Engineer: A tyrosine on one of the target's helices has several nanobody side chains gathered around it. The target is a DUF4258 domain-containing protein from Lachnospiraceae.

Target sequence: MVNVTKHAYKRMKERCGYSKSTCQRMAEKAFAEGVSHADVSGRLDKYFYQLYCYDYSANNLRIYGEFVYVFSDHNLVTVMLLPNDLKNSVKKTMNIKRKVST

Starting nanobody: QVQLQESGGGLVQPGGSLRLSCAASGLTIRNNLVSWYRQAPGKERELVATTYDRSDYTQYADSVKGRFTISRDNAKNTVSLQMNSLKPEDTAVYYCNLAEFRSSTAIHYWGQGTQVTVSS

Folding the sequences together gives this model.
């Protein structure tokens, strides 16, 4: 179970209009099913490296839907909007990831 | 046990040069993201330079571009930072960082820092 911090809840509410219960469910889904650096190559790979360098306290980055979830262990610290030019790459990666899950 | 040990810091006059070195043990730097950060008194720690040999990824802070060069020697398991044309503003404690990518997570390892002082 992930812990959604007050800061992360504010960000999700501001950007998505999520209730507290929806924020918790989406954070759990992102943690379990989100795209991580292990799933990617190319431009998405470099994007992950930039995030880890910039926020060196983050140790678990997950892309789920159109958002990047920034975790420190099981704590959701914040969320960010996925840059538009990466959205198609993420959709392709998620489709491949789901097909391989057997 | 993973350890990073920085060396090469010291006092230097403006316009001078220093070469920092970071020796890693307990973990190879190969296929890991390696970086130099610095922290001046009263300021936040900031990224100076980073490199990742699997993706031809190298980045520098704007304030050091053209003056600093990060390099790695995978055989010696060391990372270096060549600092040329040093300025008083470069005065800081410099830290080596290694980010080990594990499956879907990353682990950051830090050195203890080396002082660089640029003063006339």
């Amino acid at each position: 179970m992930v812990n959604v911090t007050k800061h992360a809840y504010k960000r999700m509410k501001e950007r998505c209009g999520y209730s507290k219960s929806t924020c918790q469910r989406m954070a759990e889904k992102a943690f379990a099913e989100g795209v991580s650096h292990a799933d990617v190559s190319g431009r998405l790979d470099k994007y992950f490296y930039q995030l880890y360098c910039y926020d060196y306290s983050a140790n678990n980055l997950r892309i789920y839907g159109e958002f990047v979830y920034v975790f420190s262990d099981h704590n959701l610290v914040t969320v960010m909007l996925l840059p538009n030019d990466l959205k198609n790459s993420v959709k392709k990666t998620m489709n491949i990831k789901r097909k391989v899950s057997t | 046990q993973v350890q990073l040990q920085e060396s090469g810091g010291g006092l230097v006059q403006p316009g001078g040069s220093l070469r920092l070195s970071c020796a890693a043990s307990g973990l190879t730097i190969r296929n890991n993201l390696v970086s130099w950060y610095r922290q001046a008194p009263g300021k936040e720690r900031e990224l100076v330079a980073t490199t990742y040999d699997r993706s031809d990824y190298t980045q520098y802070a704007d304030s050091v571009k053209g003056r600093f060069t990060i390099s790695r020697d995978n055989a010696k398991n060391t990372v270096s930072l060549q600092m040329n044309s040093l300025k008083p503003e470069d005065t800081a404690v410099y830290y080596c960082n290694l980010a080990e990518f594990r499956s879907s997570t990353a682990i950051h390892y830090w050195g203890q820092g080396t002082q660089v002082t640029v003063s006339s």

Analyst: That is the target's Y49, numbering each chain sequentially rather than by an antibody scheme. Every structure and change in binding here is a prediction, not a measurement.

Engineer: The first step is S55E in the binder's CDR2, where serine rests on the target's Y49. Does it help or hurt?

Analyst: Neither, by prediction. The glutamate lands near the target's D45, and like charges may cancel any benefit of a longer side chain. The starting nanobody remains the working design.

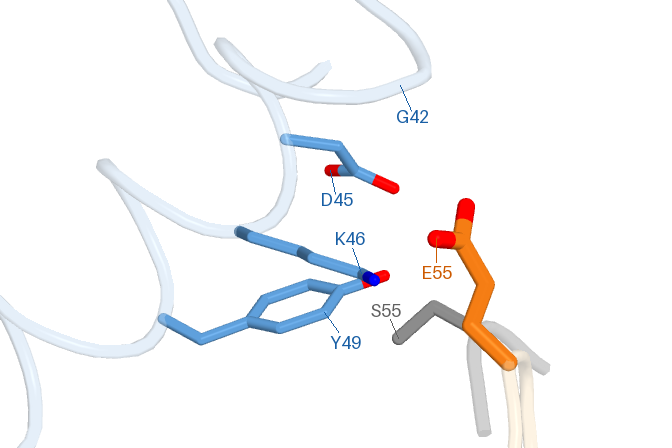
S55E near the target's D45 and Y49, with the old side chain gray, the new one orange and target residues blue. These views use one predicted model apiece and draw its polar contacts as dashes; only those that persist from model to model count as bonds in the text.

Engineer: F101 in CDR3 lies against the target's H37, Y49 and Y52. Which way does F101L shift affinity?

Analyst: Predicted affinity hardly moves, so F101 stays. Leucine keeps both tyrosines and apparently supplies enough nonpolar surface, although contact with H37 goes, as do the binder's L33 and Y57 contacts with the target's C53 and Q50.

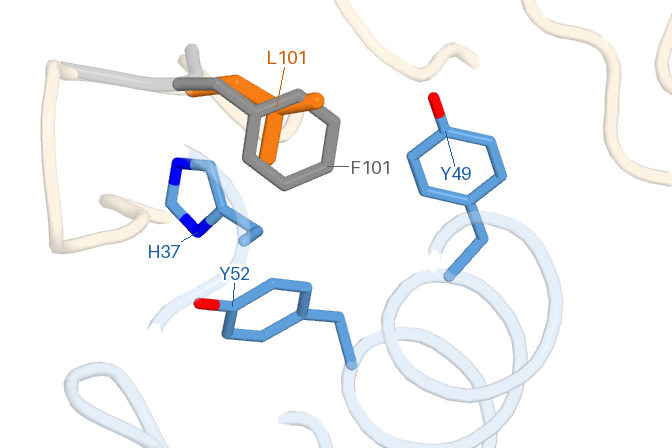
F101L with the target's H37, Y49 and Y52.

Engineer: H108 in CDR3 sits against the target's Y56. Would H108N bind better or worse?

Analyst: Worse, in the prediction, so it is dropped. The variant cannot be placed reliably, leaving its contacts unknown. Asparagine may be too small to cover the tyrosine.

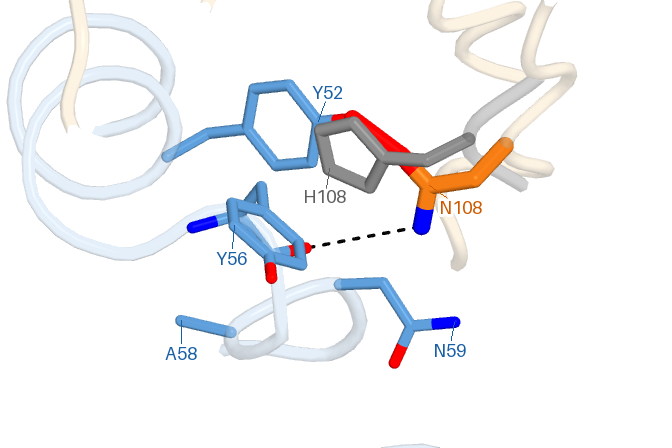
H108N with the target's Y52, Y56, A58 and N59.

Engineer: Next come Y57F and A106V together. The binder's Y57 touches the target's Y49 and Q50, while A106 touches the target's Y52 and pairs backbones with N59. What do you expect?

Analyst: Stronger predicted binding, and both join the working design. F57 adds the target's K46 to its contacts, while V106 retains alanine's. More nonpolar packing could explain it, but neither mutation can be credited separately.

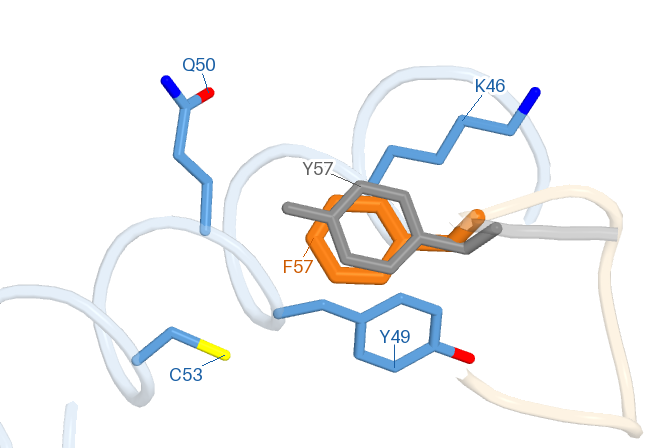
Y57F with the target's K46, Y49, Q50 and C53.

Engineer: L33 in CDR1 now leans on the target's C53. Does L33F help or hurt?

Analyst: It is predicted to hurt, so leucine stays. The ring reaches the target's Y49 as well as C53, so the contacts don't explain the loss. It may be too bulky here.

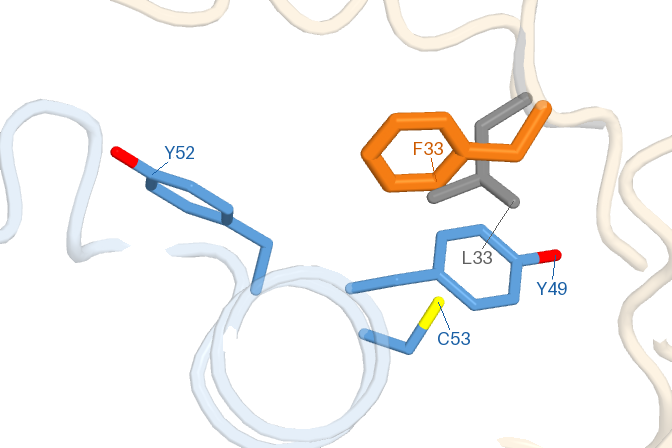
L33F with the target's Y49, Y52 and C53.

Engineer: S104 in CDR3 hydrogen-bonds to the target's R62. Where does S104H take affinity?

Analyst: Neither up nor down in the model, and serine remains. Histidine lies against R62, perhaps trading the hydrogen bond for packing of similar value.

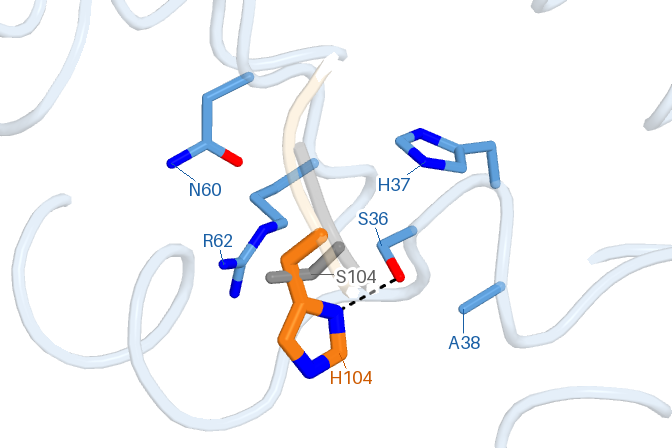
S104H with the target's H37, N60 and R62.

Engineer: Back to the binder's H108, against the target's Y56. Is H108R better or worse than the working design?

Analyst: It is computed to bind better and carries forward. Arginine packs against the target's Y52 and Y56 and hydrogen-bonds to the backbone of Y52, D55, Y56 and A58. Its long chain probably delivers donors to carbonyls that histidine and asparagine cannot reach.

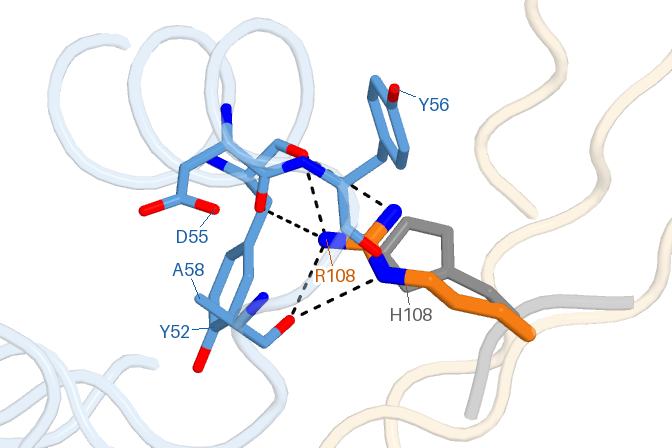
H108R with the target's Y52, D55, Y56 and A58.

Engineer: The binder's V106 contacts the target's Y52 and N59, pairing backbones with the latter. What should V106N do?

Analyst: Weaken predicted binding greatly, so valine stays. Asparagine hydrogen-bonds to the target's H37 and N59, but the backbone pairing goes. Despite some new contacts elsewhere, the binder's R102, S104 and T105 lose contacts with H37, R62 and N60, respectively. A polar group here seems to pull CDR3 out of position.

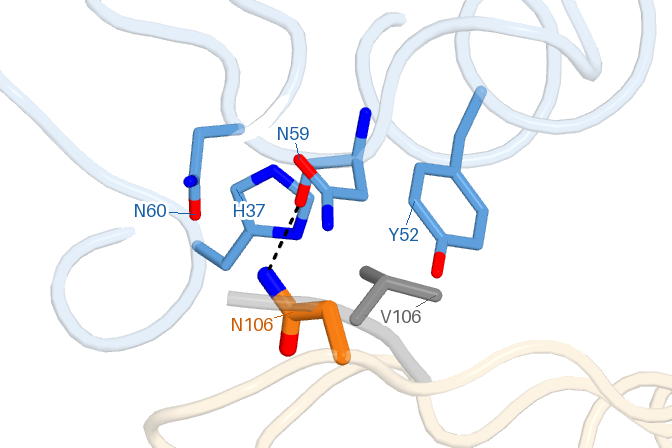
V106N with the target's H37, Y52, N59 and N60.

Engineer: S103 in CDR3 bonds through its backbone to the target's H37. Does S103R help or hurt?

Analyst: Neither is predicted, and serine remains. Arginine only grazes the target's S36, H37 and A38, so its charge apparently finds no partner.

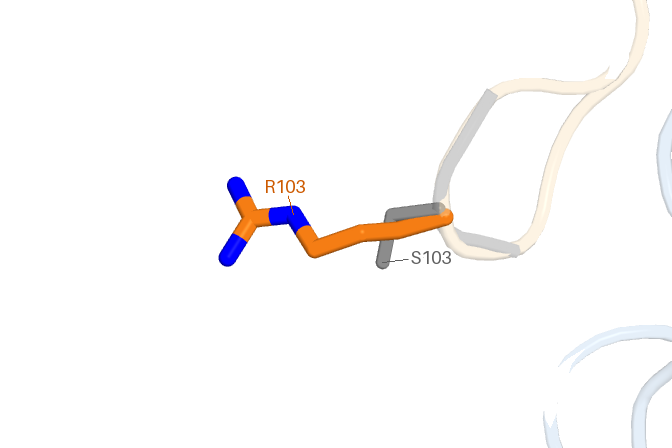
S103R, with no target residue near enough to draw.

Engineer: The binder's S55 now just brushes the target's Y49. Which way does S55Y move affinity?

Analyst: Upward, by prediction, and it enters the working design. Tyrosine lies against the target's G42, D45, K46 and Y49, hydrogen-bonding to D45 and the G42 backbone. The binder's R54 also gains a salt bridge with D45. Unlike glutamate, a neutral ring with a hydroxyl can plausibly fill this space without repelling the aspartate.

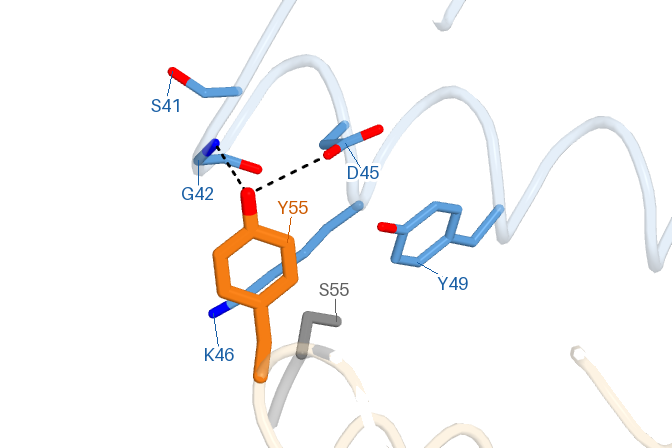
S55Y with the target's G42, D45, K46 and Y49.

Engineer: I107 in CDR3 has no lasting contact with the target. Would I107T bind better or worse?

Analyst: About the same in the model, so it is not adopted. Threonine makes no lasting contact either.

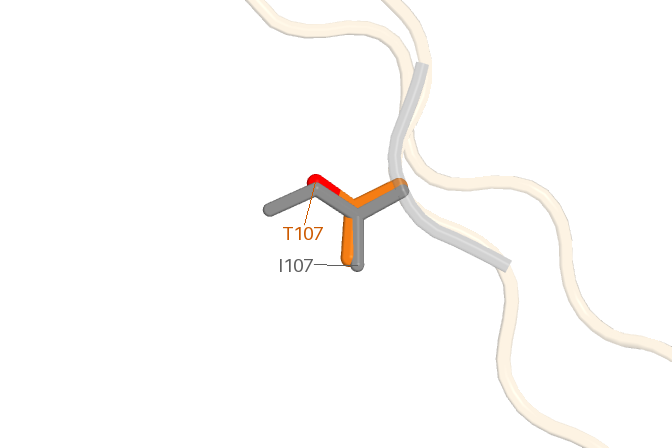
I107T, with no target residue within drawing range.

Engineer: Now take A99V together with I107T. Neither original CDR3 residue holds on to the target. What do you expect?

Analyst: Predicted binding strengthens, and both are kept. Neither new residue engages the target, and the binder's S103 loses its backbone bond to H37, so contacts don't explain the gain. Since I107T alone was neutral, V99 may be steadying the loop, by itself or with T107.

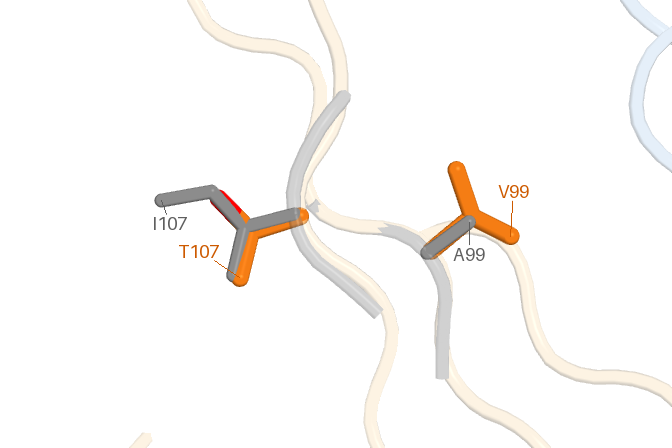
A99V and I107T, with no target residue close enough to show.

Engineer: S35 in CDR1 skims the target's C53. Does S35T help or hurt?

Analyst: Neither, really, as computed, so serine stays. Even with the extra methyl, the contact remains marginal.

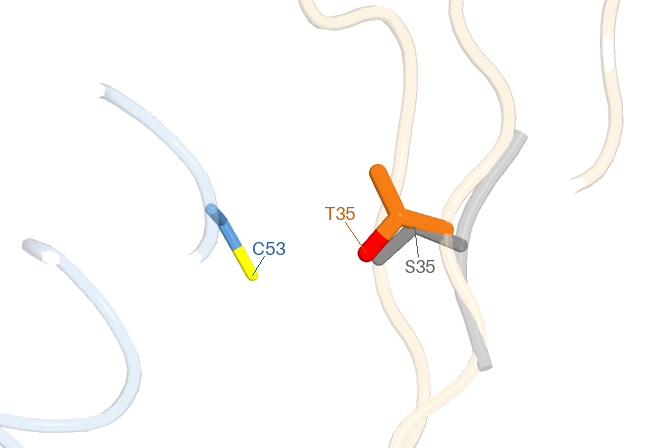
S35T with the target's C53.

Engineer: The binder's own Y52, in CDR2, rests on the target's Y49. How does Y52P shift affinity?

Analyst: Downward, in the prediction, and it is discarded. Proline still touches Y49, but the binder's Y55 loses the target's G42, and framework R45 loses its backbone bond to the target's Y56. Proline's constrained backbone may reshape CDR2 and shift the docking.

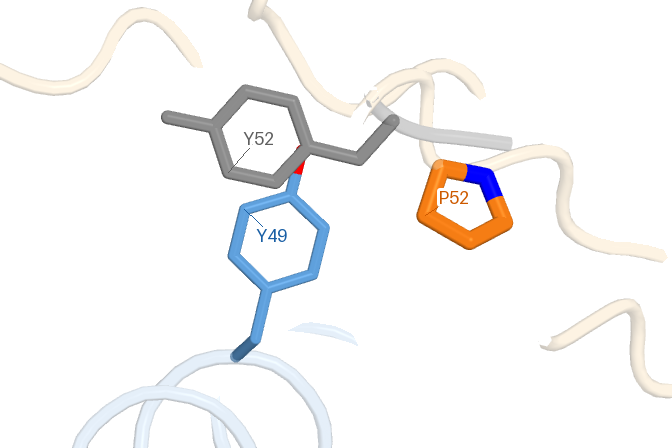
The binder's Y52P with the target's Y49.

Engineer: The binder's F101 still touches the target's H37, Y49 and Y52. Is F101Y better or worse?

Analyst: Predicted binding is worse, so phenylalanine stays. The ring loses Y49, while the binder's Y55 and F57 lose the target's G42 and K46, respectively. Given that leucine was tolerated, the hydroxyl probably adds unwelcome length or polarity.

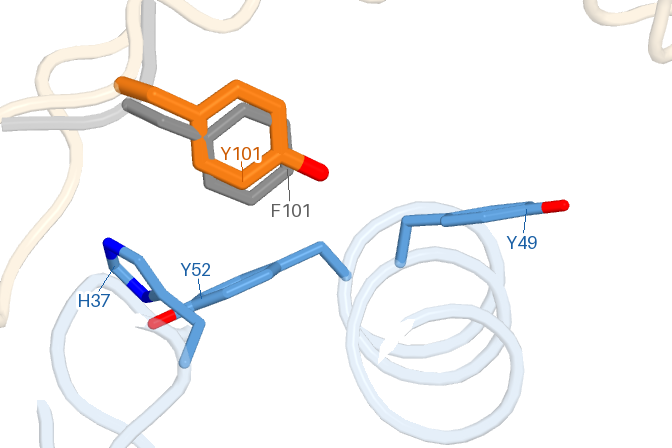
F101Y with the target's H37, Y49 and Y52.

Engineer: The binder's S103 now only grazes the target's H37 and A38. What should S103T do?

Analyst: Probably nothing to predicted binding, and it is not kept. Threonine brushes those residues and S36. As with arginine, the side chain seems too peripheral to matter.

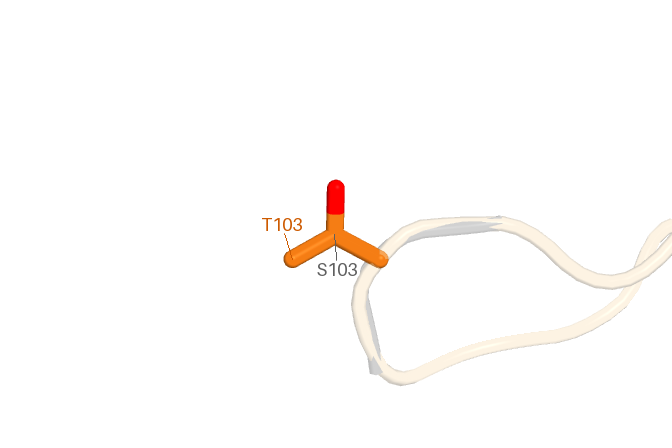
S103T, with no target residue near enough to appear.

Engineer: Consider L33V with T105H. The binder's L33 contacts the target's Y49 and C53, and T105 touches N60 and bonds through its backbone to H37. Help or hurt?

Analyst: They are predicted to hurt badly, and both are dropped. Valine hardly reaches leucine's partners, and histidine keeps N60 but loses H37. The binder's Y55 and F57 again lose G42 and K46. Either mutation could be loosening the interface.

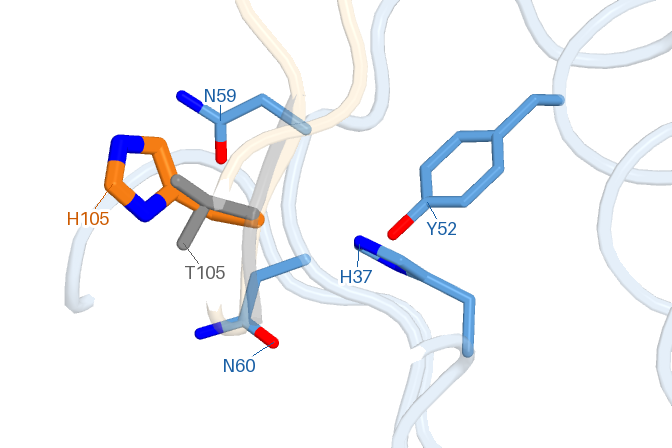
T105H with the target's H37, Y52, N59 and N60.

Engineer: Which design is best overall?

Analyst: The one carrying S55Y, Y57F, A99V, A106V, I107T and H108R. It has a confidently modelled interface and is predicted to bind far better than the start.

Final nanobody: QVQLQESGGGLVQPGGSLRLSCAASGLTIRNNLVSWYRQAPGKERELVATTYDRYDFTQYADSVKGRFTISRDNAKNTVSLQMNSLKPEDTAVYYCNLVEFRSSTVTRYWGQGTQVTVSS

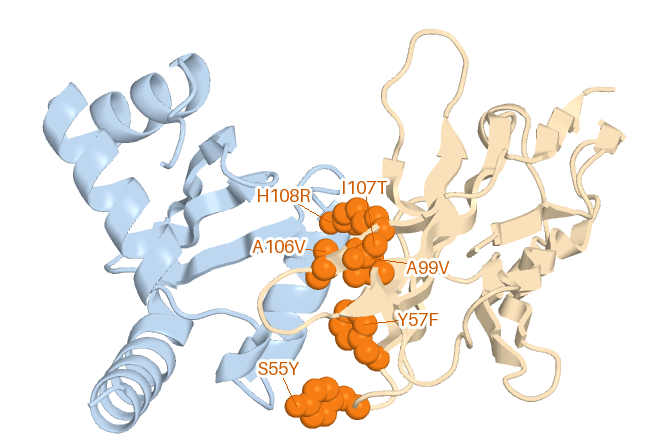
The final complex, with the target pale blue, the binder pale orange and side chains that differ from the start as orange spheres.

Engineer: So what does this target want from a binder?

Analyst: The predictions favor surrounding the target's Y49 with rings and nonpolar side chains, here the binder's L33, Y52, Y55, F57 and F101. Tyrosine at binder position 55 also bonds to the target's D45, alongside the R54 salt bridge. The target's Y56 region favors a long donor, the binder's R108, with framework Y37, R45 and W110 packing around that tyrosine. Binder position 106 suits a small nonpolar residue that preserves backbone pairing with the target's N59, and V99 with T107 may support CDR3 indirectly.

On the binder, the substitutions tried alone at 35, 103, 104 and 107 make little predicted difference, and glutamate at 55 gains nothing. The predictions favor avoiding phenylalanine at 33, proline at 52, tyrosine at 101, asparagine at 108 and, especially, asparagine at 106 or the pairing of L33V with T105H.